Mutational analysis of a minibinder against DNA-binding protein HU-beta

Target, HU-beta from Pseudomonadota: MYCSGFTTHVAPENHMNITTERDFIVNKSELIEAIAQEADLSKASAAKALDGMISAVTNALKGGDTVTLVGFGTFYVGERAARAGRNPKTGEPLEIKAAKTPKFRAGKALKDAL

Starting binder, 86 residues: MKIYTAKEVQEKEKPIMDELAKEYNVNYEFEDEGNGKLDILIFDGDRIIGALEHPAEIIDYGDTDEEFEKVAREMAREAIEKAKNR

Here is the predicted structure of the unmutated complex.
Amino acid sequence: MYCSGFTTHVAPENHMNITTERDFIVNKSELIEAIAQEADLSKASAAKALDGMISAVTNALKGGDTVTLVGFGTFYVGERAARAGRNPKTGEPLEIKAAKTPKFRAGKALKDAL
Amino acid sequence: MKIYTAKEVQEKEKPIMDELAKEYNVNYEFEDEGNGKLDILIFDGDRIIGALEHPAEIIDYGDTDEEFEKVAREMAREAIEKAKNR
């Protein structure tokens, strides 16, 4: 990657190649901008929509439901009941605590796009 | 004391899950996370209706195959019944 600078972005070639691949993480603000452009919305409206989506998914999972976005994937909760266990090295009894873990399972279309 | 790997638990649990899936009219898939955890996803058609996350390598399955079957069947039945009763 050439030019790590934010004034110029170039694809990598030989040494210091400047690739079309980005070397940074898409953050929430950048995602909001992308949503605004894709949906022809103001940034304020896109931000509200993203916050609304996050809240709706969170509430669905808290309620024990799943959220399936066809062509993308499913948000769901993995559950573990409290149960007797043992330390595999020492054999000492331990208690496995109950837990809920939010999870995402990618759909075929998303996996194929990678 | 018997210690099982997640892979060993999956192999031994598969016939139990096949029986329970038929009994409850559900589908299932194992999802090995590669960290000693083994998930069982429970489906109604193509929709996930529940998921059992169990740390397969630290659950006390007892010392015999009979004890393993009893513990494994109890956990799987609980998960399926909970999923269907949501």

The site comprises a β-sheet face bearing target Y76, K103 and R105, and an adjoining arm bearing target R80, R83, R86, P88 and I96. It is largely basic, although binder strand 3 pairs with the backbone of an acidic residue, target E79. Below, residues belong to the binder unless labelled as the target's.

All structures are models, and all effects on binding are predicted from them, not measured. Each mutant is made from and compared with the template, the best design so far, which changes only where stated.

(1) L52->F + E78->G. L52 in strand 3 grazes target E79, and E78 in helix 2 forms a salt bridge with target R83. Predicted binding under these mutations is preserved. F52 remains peripheral and G78 loses the bridge, which seems dispensable or offset by new packing of I59 against target R83.

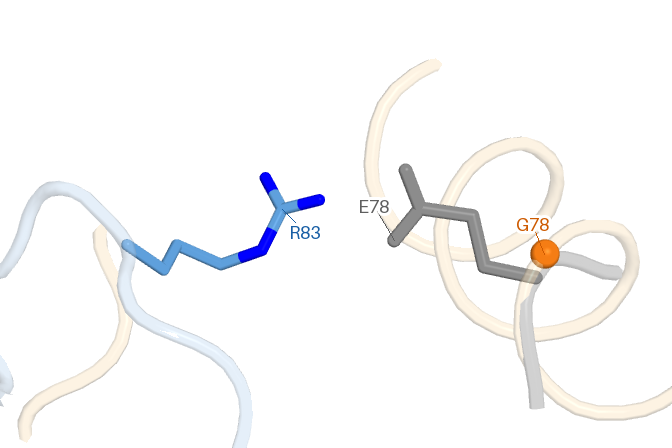
E78->G beside target R83, with the old side chain gray, the new one orange and target residues blue. Here and below, any dashes link polar atoms that lie close in one sampled model; the description keeps to bonds found in a majority of the models.

(2) L41->R + K82->R. L41 in strand 2 rests on target Y76 and R105, while K82 in helix 2 pairs with target E79. The change is predicted to help binding, and this mutant becomes the template. R41 keeps the packing and adds a hydrogen bond to target Y76; R82 adds packing to its salt bridge. Arginine's long stem and polar tip may outweigh repulsion from target R105, though neither mutation is tested alone.

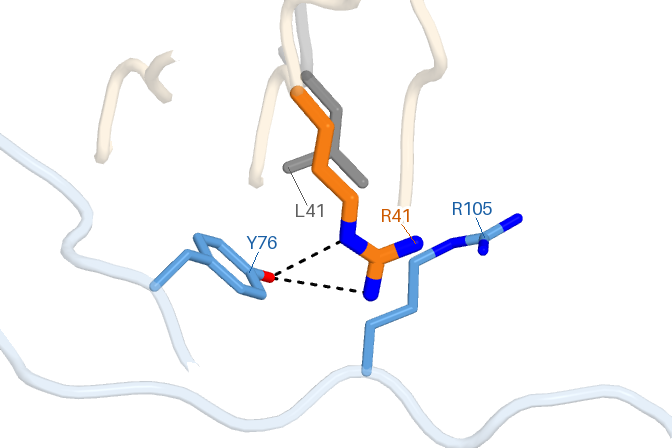
L41->R with target Y76 and R105.

(3) E33->Y + I48->S. Loop residue E33 pairs with target K103, and I48 in strand 3 lies against target T66, T74, Y76 and R105. Owing to these mutations, the modelled complex weakens greatly. Y33 touches the lysine without complementing its charge, and S48 merely brushes target T66. Losing both an ion pair and a broad nonpolar contact probably explains the drop.

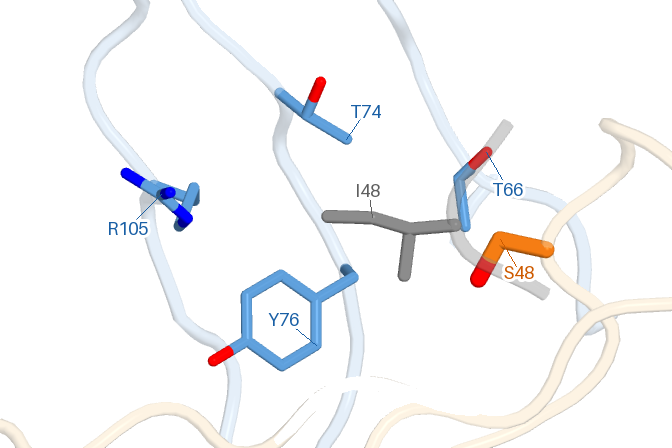
I48->S with target T66, T74, Y76 and R105.

(4) K37->I + P55->Y + I58->M. K37 in strand 2 sits near target R80, P55 in strand 3 contacts target R80 and I96, and loop residue I58 contacts target P88 and I96. The expected effect is stronger binding, and all three mutations enter the template. I37 makes no stable contact, Y55 hydrogen-bonds to target R80, and M58 spans target P88 and L94. Relieved charge repulsion and a better fit along the arm may both contribute.

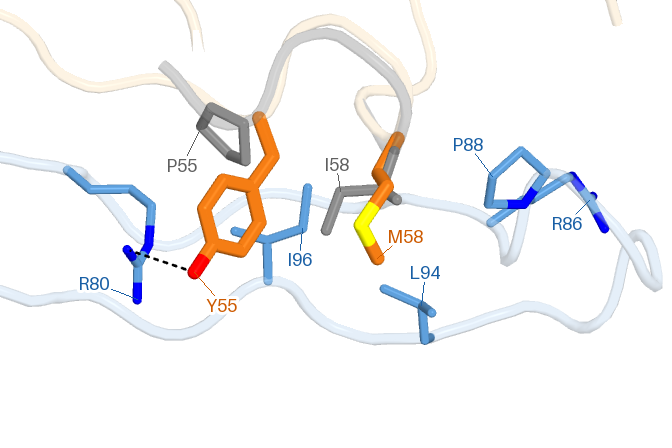
I58->M + P55->Y with target R80, R86, P88, L94 and I96.

(5) M1->L + E78->D. The N-terminal M1 leans on target R86, whereas E78 now has no consistent partner. Computed binding under this pair is essentially unchanged. L1 makes the same contact and D78 stays unengaged, suggesting that these positions tolerate conservative replacement.

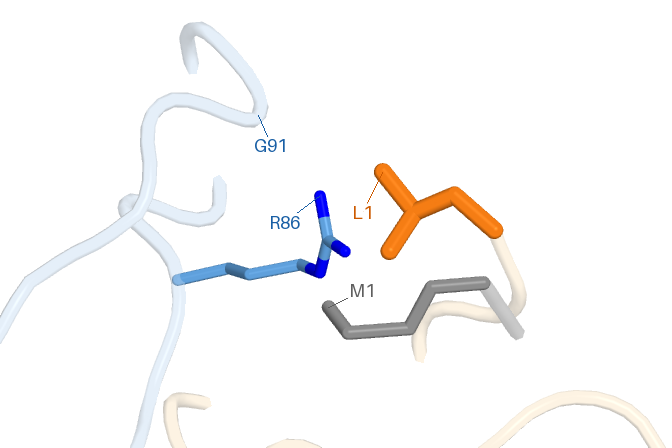
M1->L with target R86 and G91.

(6) R41->S + R47->Q. R41 engages target Y76 and R105, and R47 in strand 3 skims target T66. The change hurts predicted binding. Q47 gains a hydrogen bond to target T68, but S41 hardly reaches target Y76. Serine is probably too short to cover this face of the sheet.

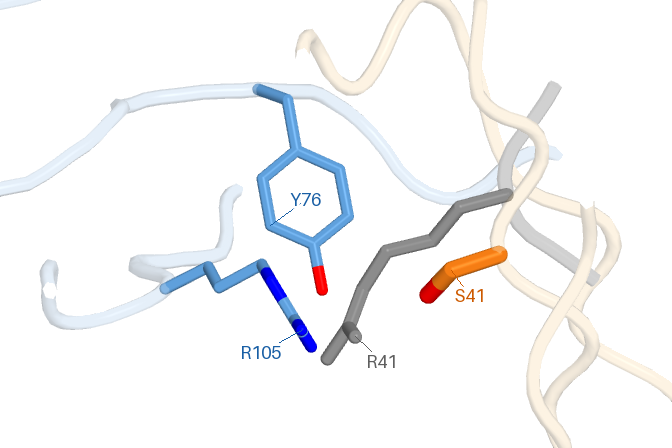
R41->S with target Y76 and R105.

(7) E33->Q + I59->D. E33 bridges to target K103, while loop residue I59 lies loosely by target R83, A84, G85 and I96. With these mutations, the complex is predicted to weaken sharply. Q33 loses its salt bridge and D59 forms one with target R83. The new pair apparently cannot repay the loss, or the cost of placing a charge near nonpolar groups.

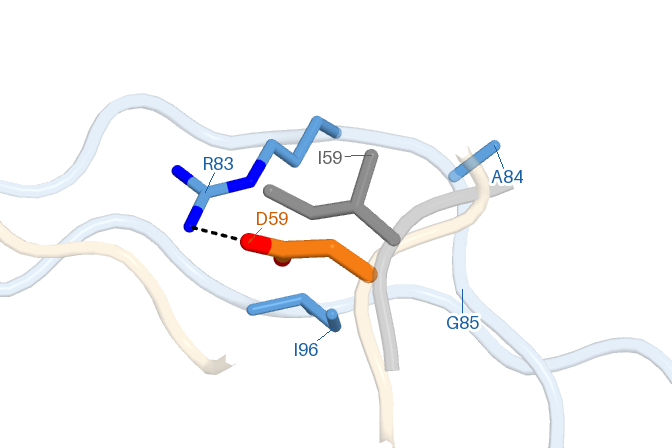
I59->D with target R83, A84, G85 and I96.

(8) R41->W + Y55->Q + R86->Y. R41 and Y55 hydrogen-bond to target Y76 and R80, respectively, and the C-terminal R86 meets target G64 and E79. The expected effect is much weaker binding. W41 retains arginine's contacts, but Q55 loses its hydrogen bond and its packing against target I96, and Y86 disengages. Poorer coverage of the arm and a lost terminal salt bridge are possible causes, as is tryptophan's bulk.

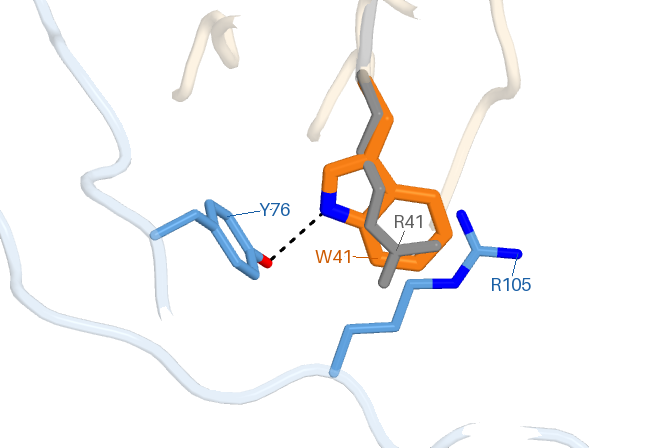
R41->W with target Y76 and R105.

(9) Y55->W + D60->F. Y55 contacts target R80 and I96, and loop residue D60 pairs with the backbone of target A84. Predicted binding under these mutations is severely impaired. W55 keeps the packing without the hydrogen bond, while F60 keeps the backbone pairing and rests on target R86. Removing an acid beside this arginine-rich arm may be costly, and the larger rings may fit poorly.

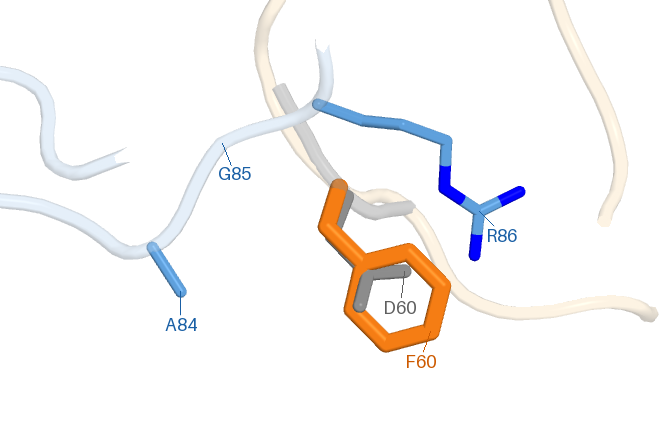
D60->F with target A84, G85 and R86.

(10) A51->Y + D60->S. A51 in strand 3 sits against target Y76 and pairs with the backbone of target E79; D60 adjoins target A84. The change is predicted to hurt binding badly. The binder cannot be placed reliably, so its new contacts are unknown. A tyrosine may crowd the strand junction, although the missing acid could also matter.

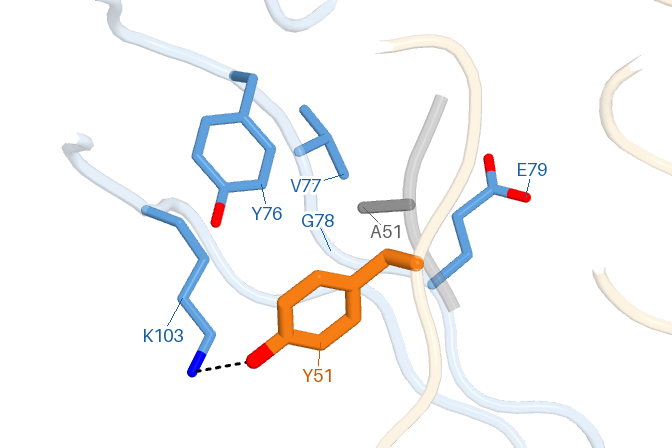
A51->Y with target Y76, V77, G78, E79 and K103.

(11) Y55->P + M58->I + R82->K. These restore starting residues where Y55 meets target R80 and I96, M58 meets target P88 and L94, and R82 meets target E79. Owing to the reversions, the modelled complex weakens. P55 lacks the hydrogen bond, I58 shifts from target L94 to target I96, and K82 keeps the salt bridge. At least one of the replaced residues therefore seems useful even with I37 and R41 present.

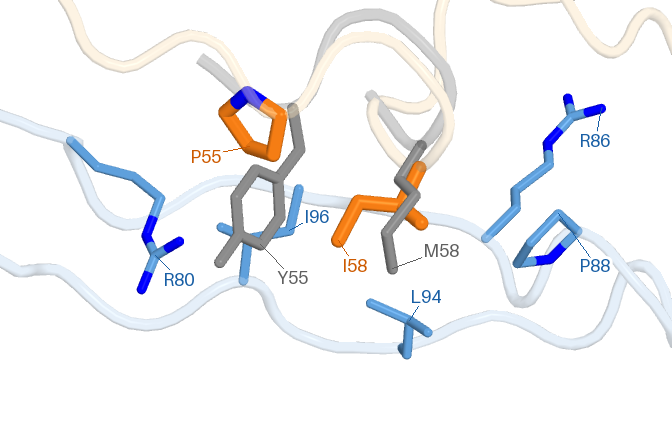
M58->I + Y55->P with target R80, R86, P88, L94 and I96.

(12) R41->F + E53->I. R41 covers target Y76 and R105. E53 in strand 3 forms salt bridges with target R80 and K103 and a hydrogen bond with target T101. The expected effect is far weaker binding. Both replacements still pack, but their side-chain polar bonds vanish, as does the bridge from D39 to target K103. Nonpolar contact alone appears insufficient here.

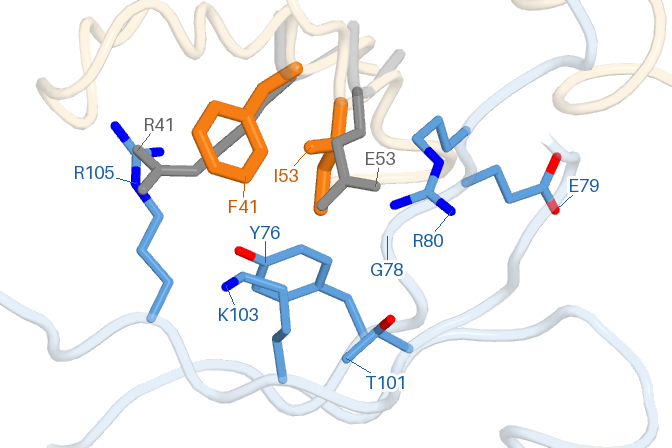
E53->I + R41->F with target Y76, R80, T101, K103 and R105.

(13) E53->A + R82->Q. E53 links target R80, T101 and K103, and R82 pairs with target E79. Computed binding under these mutations is greatly impaired. A53 preserves the backbone pairing and Q82 only grazes target E79. Both positions lose their salt bridges, which again points to charge complementarity.

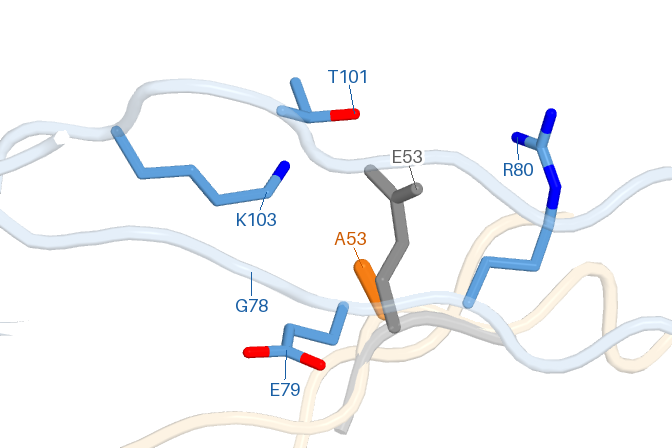
E53->A with target G78, E79, R80, T101 and K103.

(14) H54->Q + Y55->L. H54 in strand 3 has no lasting target contact, while Y55 packs against target R80 and I96 and hydrogen-bonds to the former. The change helps predicted binding and is carried into the template. Q54 remains unengaged, L55 keeps the packing, and D60 gains contact with target R86. Tyrosine's hydrogen bond thus appears dispensable. Leucine may fit more comfortably, but the contacts do not clearly explain the gain.

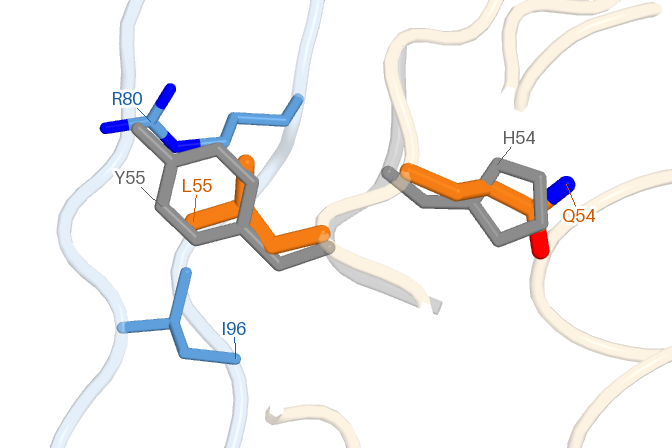
Y55->L + H54->Q with target R80 and I96.

(15) M58->D + I59->Y + M75->F. M58 lies on target P88 and L94, I59 on target R83 and I96, and M75 in helix 2 on target R83. With these mutations, the modelled complex weakens. Both aromatics keep their predecessors' partners, whereas D58 retains only a backbone bond to target R86. Aspartate probably suits this nonpolar patch poorly; E74 also loses its bridge to target R83.

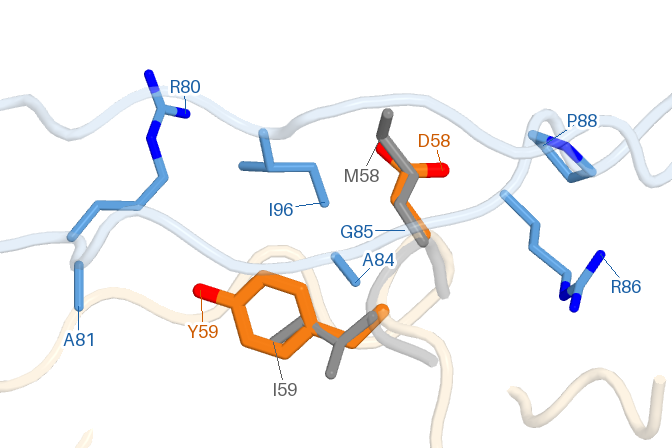
M58->D + I59->Y with target R80, A84, R86, P88 and I96.

(16) E53->F + R86->K. E53 holds target R80, T101 and K103, and binder R86 touches target G64. The expected effect is much weaker binding. F53 packs widely, reaching target A99 and K100, and K86 pairs with target E79. These additions seemingly cannot replace glutamate's polar network.

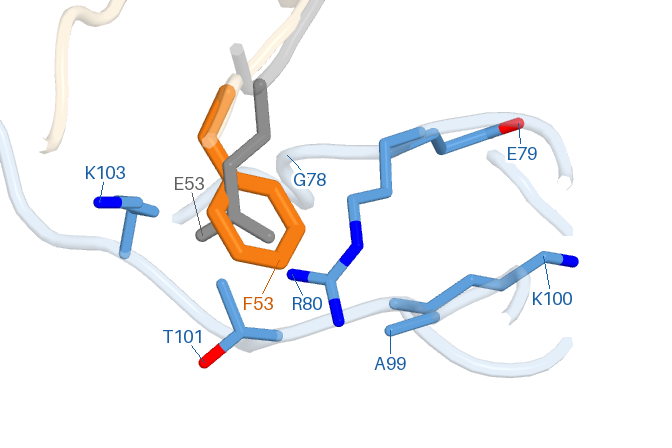
E53->F with target R80, A99, K100, T101 and K103.

(17) E29->W + R41->Y. E29 in strand 1 pairs with target R105, and R41 contacts target Y76 and R105. Predicted binding under these mutations is severely impaired. Y41 keeps the packing and hydrogen bond, but W29 loses the salt bridge, and F43 and I48 no longer lie against target R105. A looser hold on that arginine is a plausible cause.

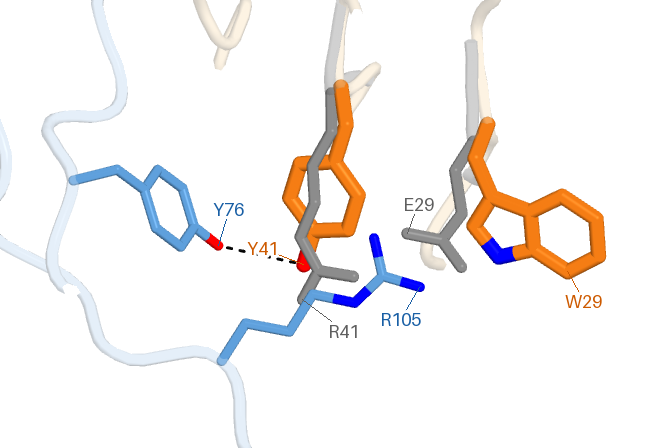
R41->Y + E29->W with target Y76 and R105.

The best design is mutant 14, which carries K37->I + L41->R + H54->Q + P55->L + I58->M + K82->R and is predicted to bind far better than the starting binder, with a confidently modelled interface.

Final binder: MKIYTAKEVQEKEKPIMDELAKEYNVNYEFEDEGNGILDIRIFDGDRIIGALEQLAEMIDYGDTDEEFEKVAREMAREAIERAKNR

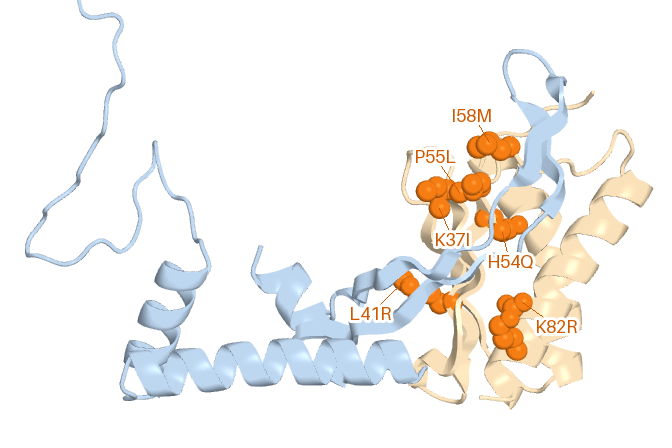
The final complex, with the target pale blue, the binder pale orange and side chains that differ from the start as orange spheres.

The predictions favor a binder that pairs its backbone with target E79 and R86 and sets acids against the basic surface: E53 between target R80 and K103, E33 and D39 at target K103, E29 at target R105, and D60 at target R86. Arginine is favored at position 41, over target Y76, and at position 82, opposite target E79. Nonpolar packing comes from I48 and a small A51 on the sheet, and from L55, M58 and I59 along the arm.

Because every mutant combines mutations, individual preferences remain inferences. On that basis, the predictions argue against removing the acids at 29, 33, 53 or 60, shrinking 41 or 48 to serine, placing aromatics at 41 or 51, putting aspartate at 58 or 59, and leaving a positive charge at 37 beside target R80.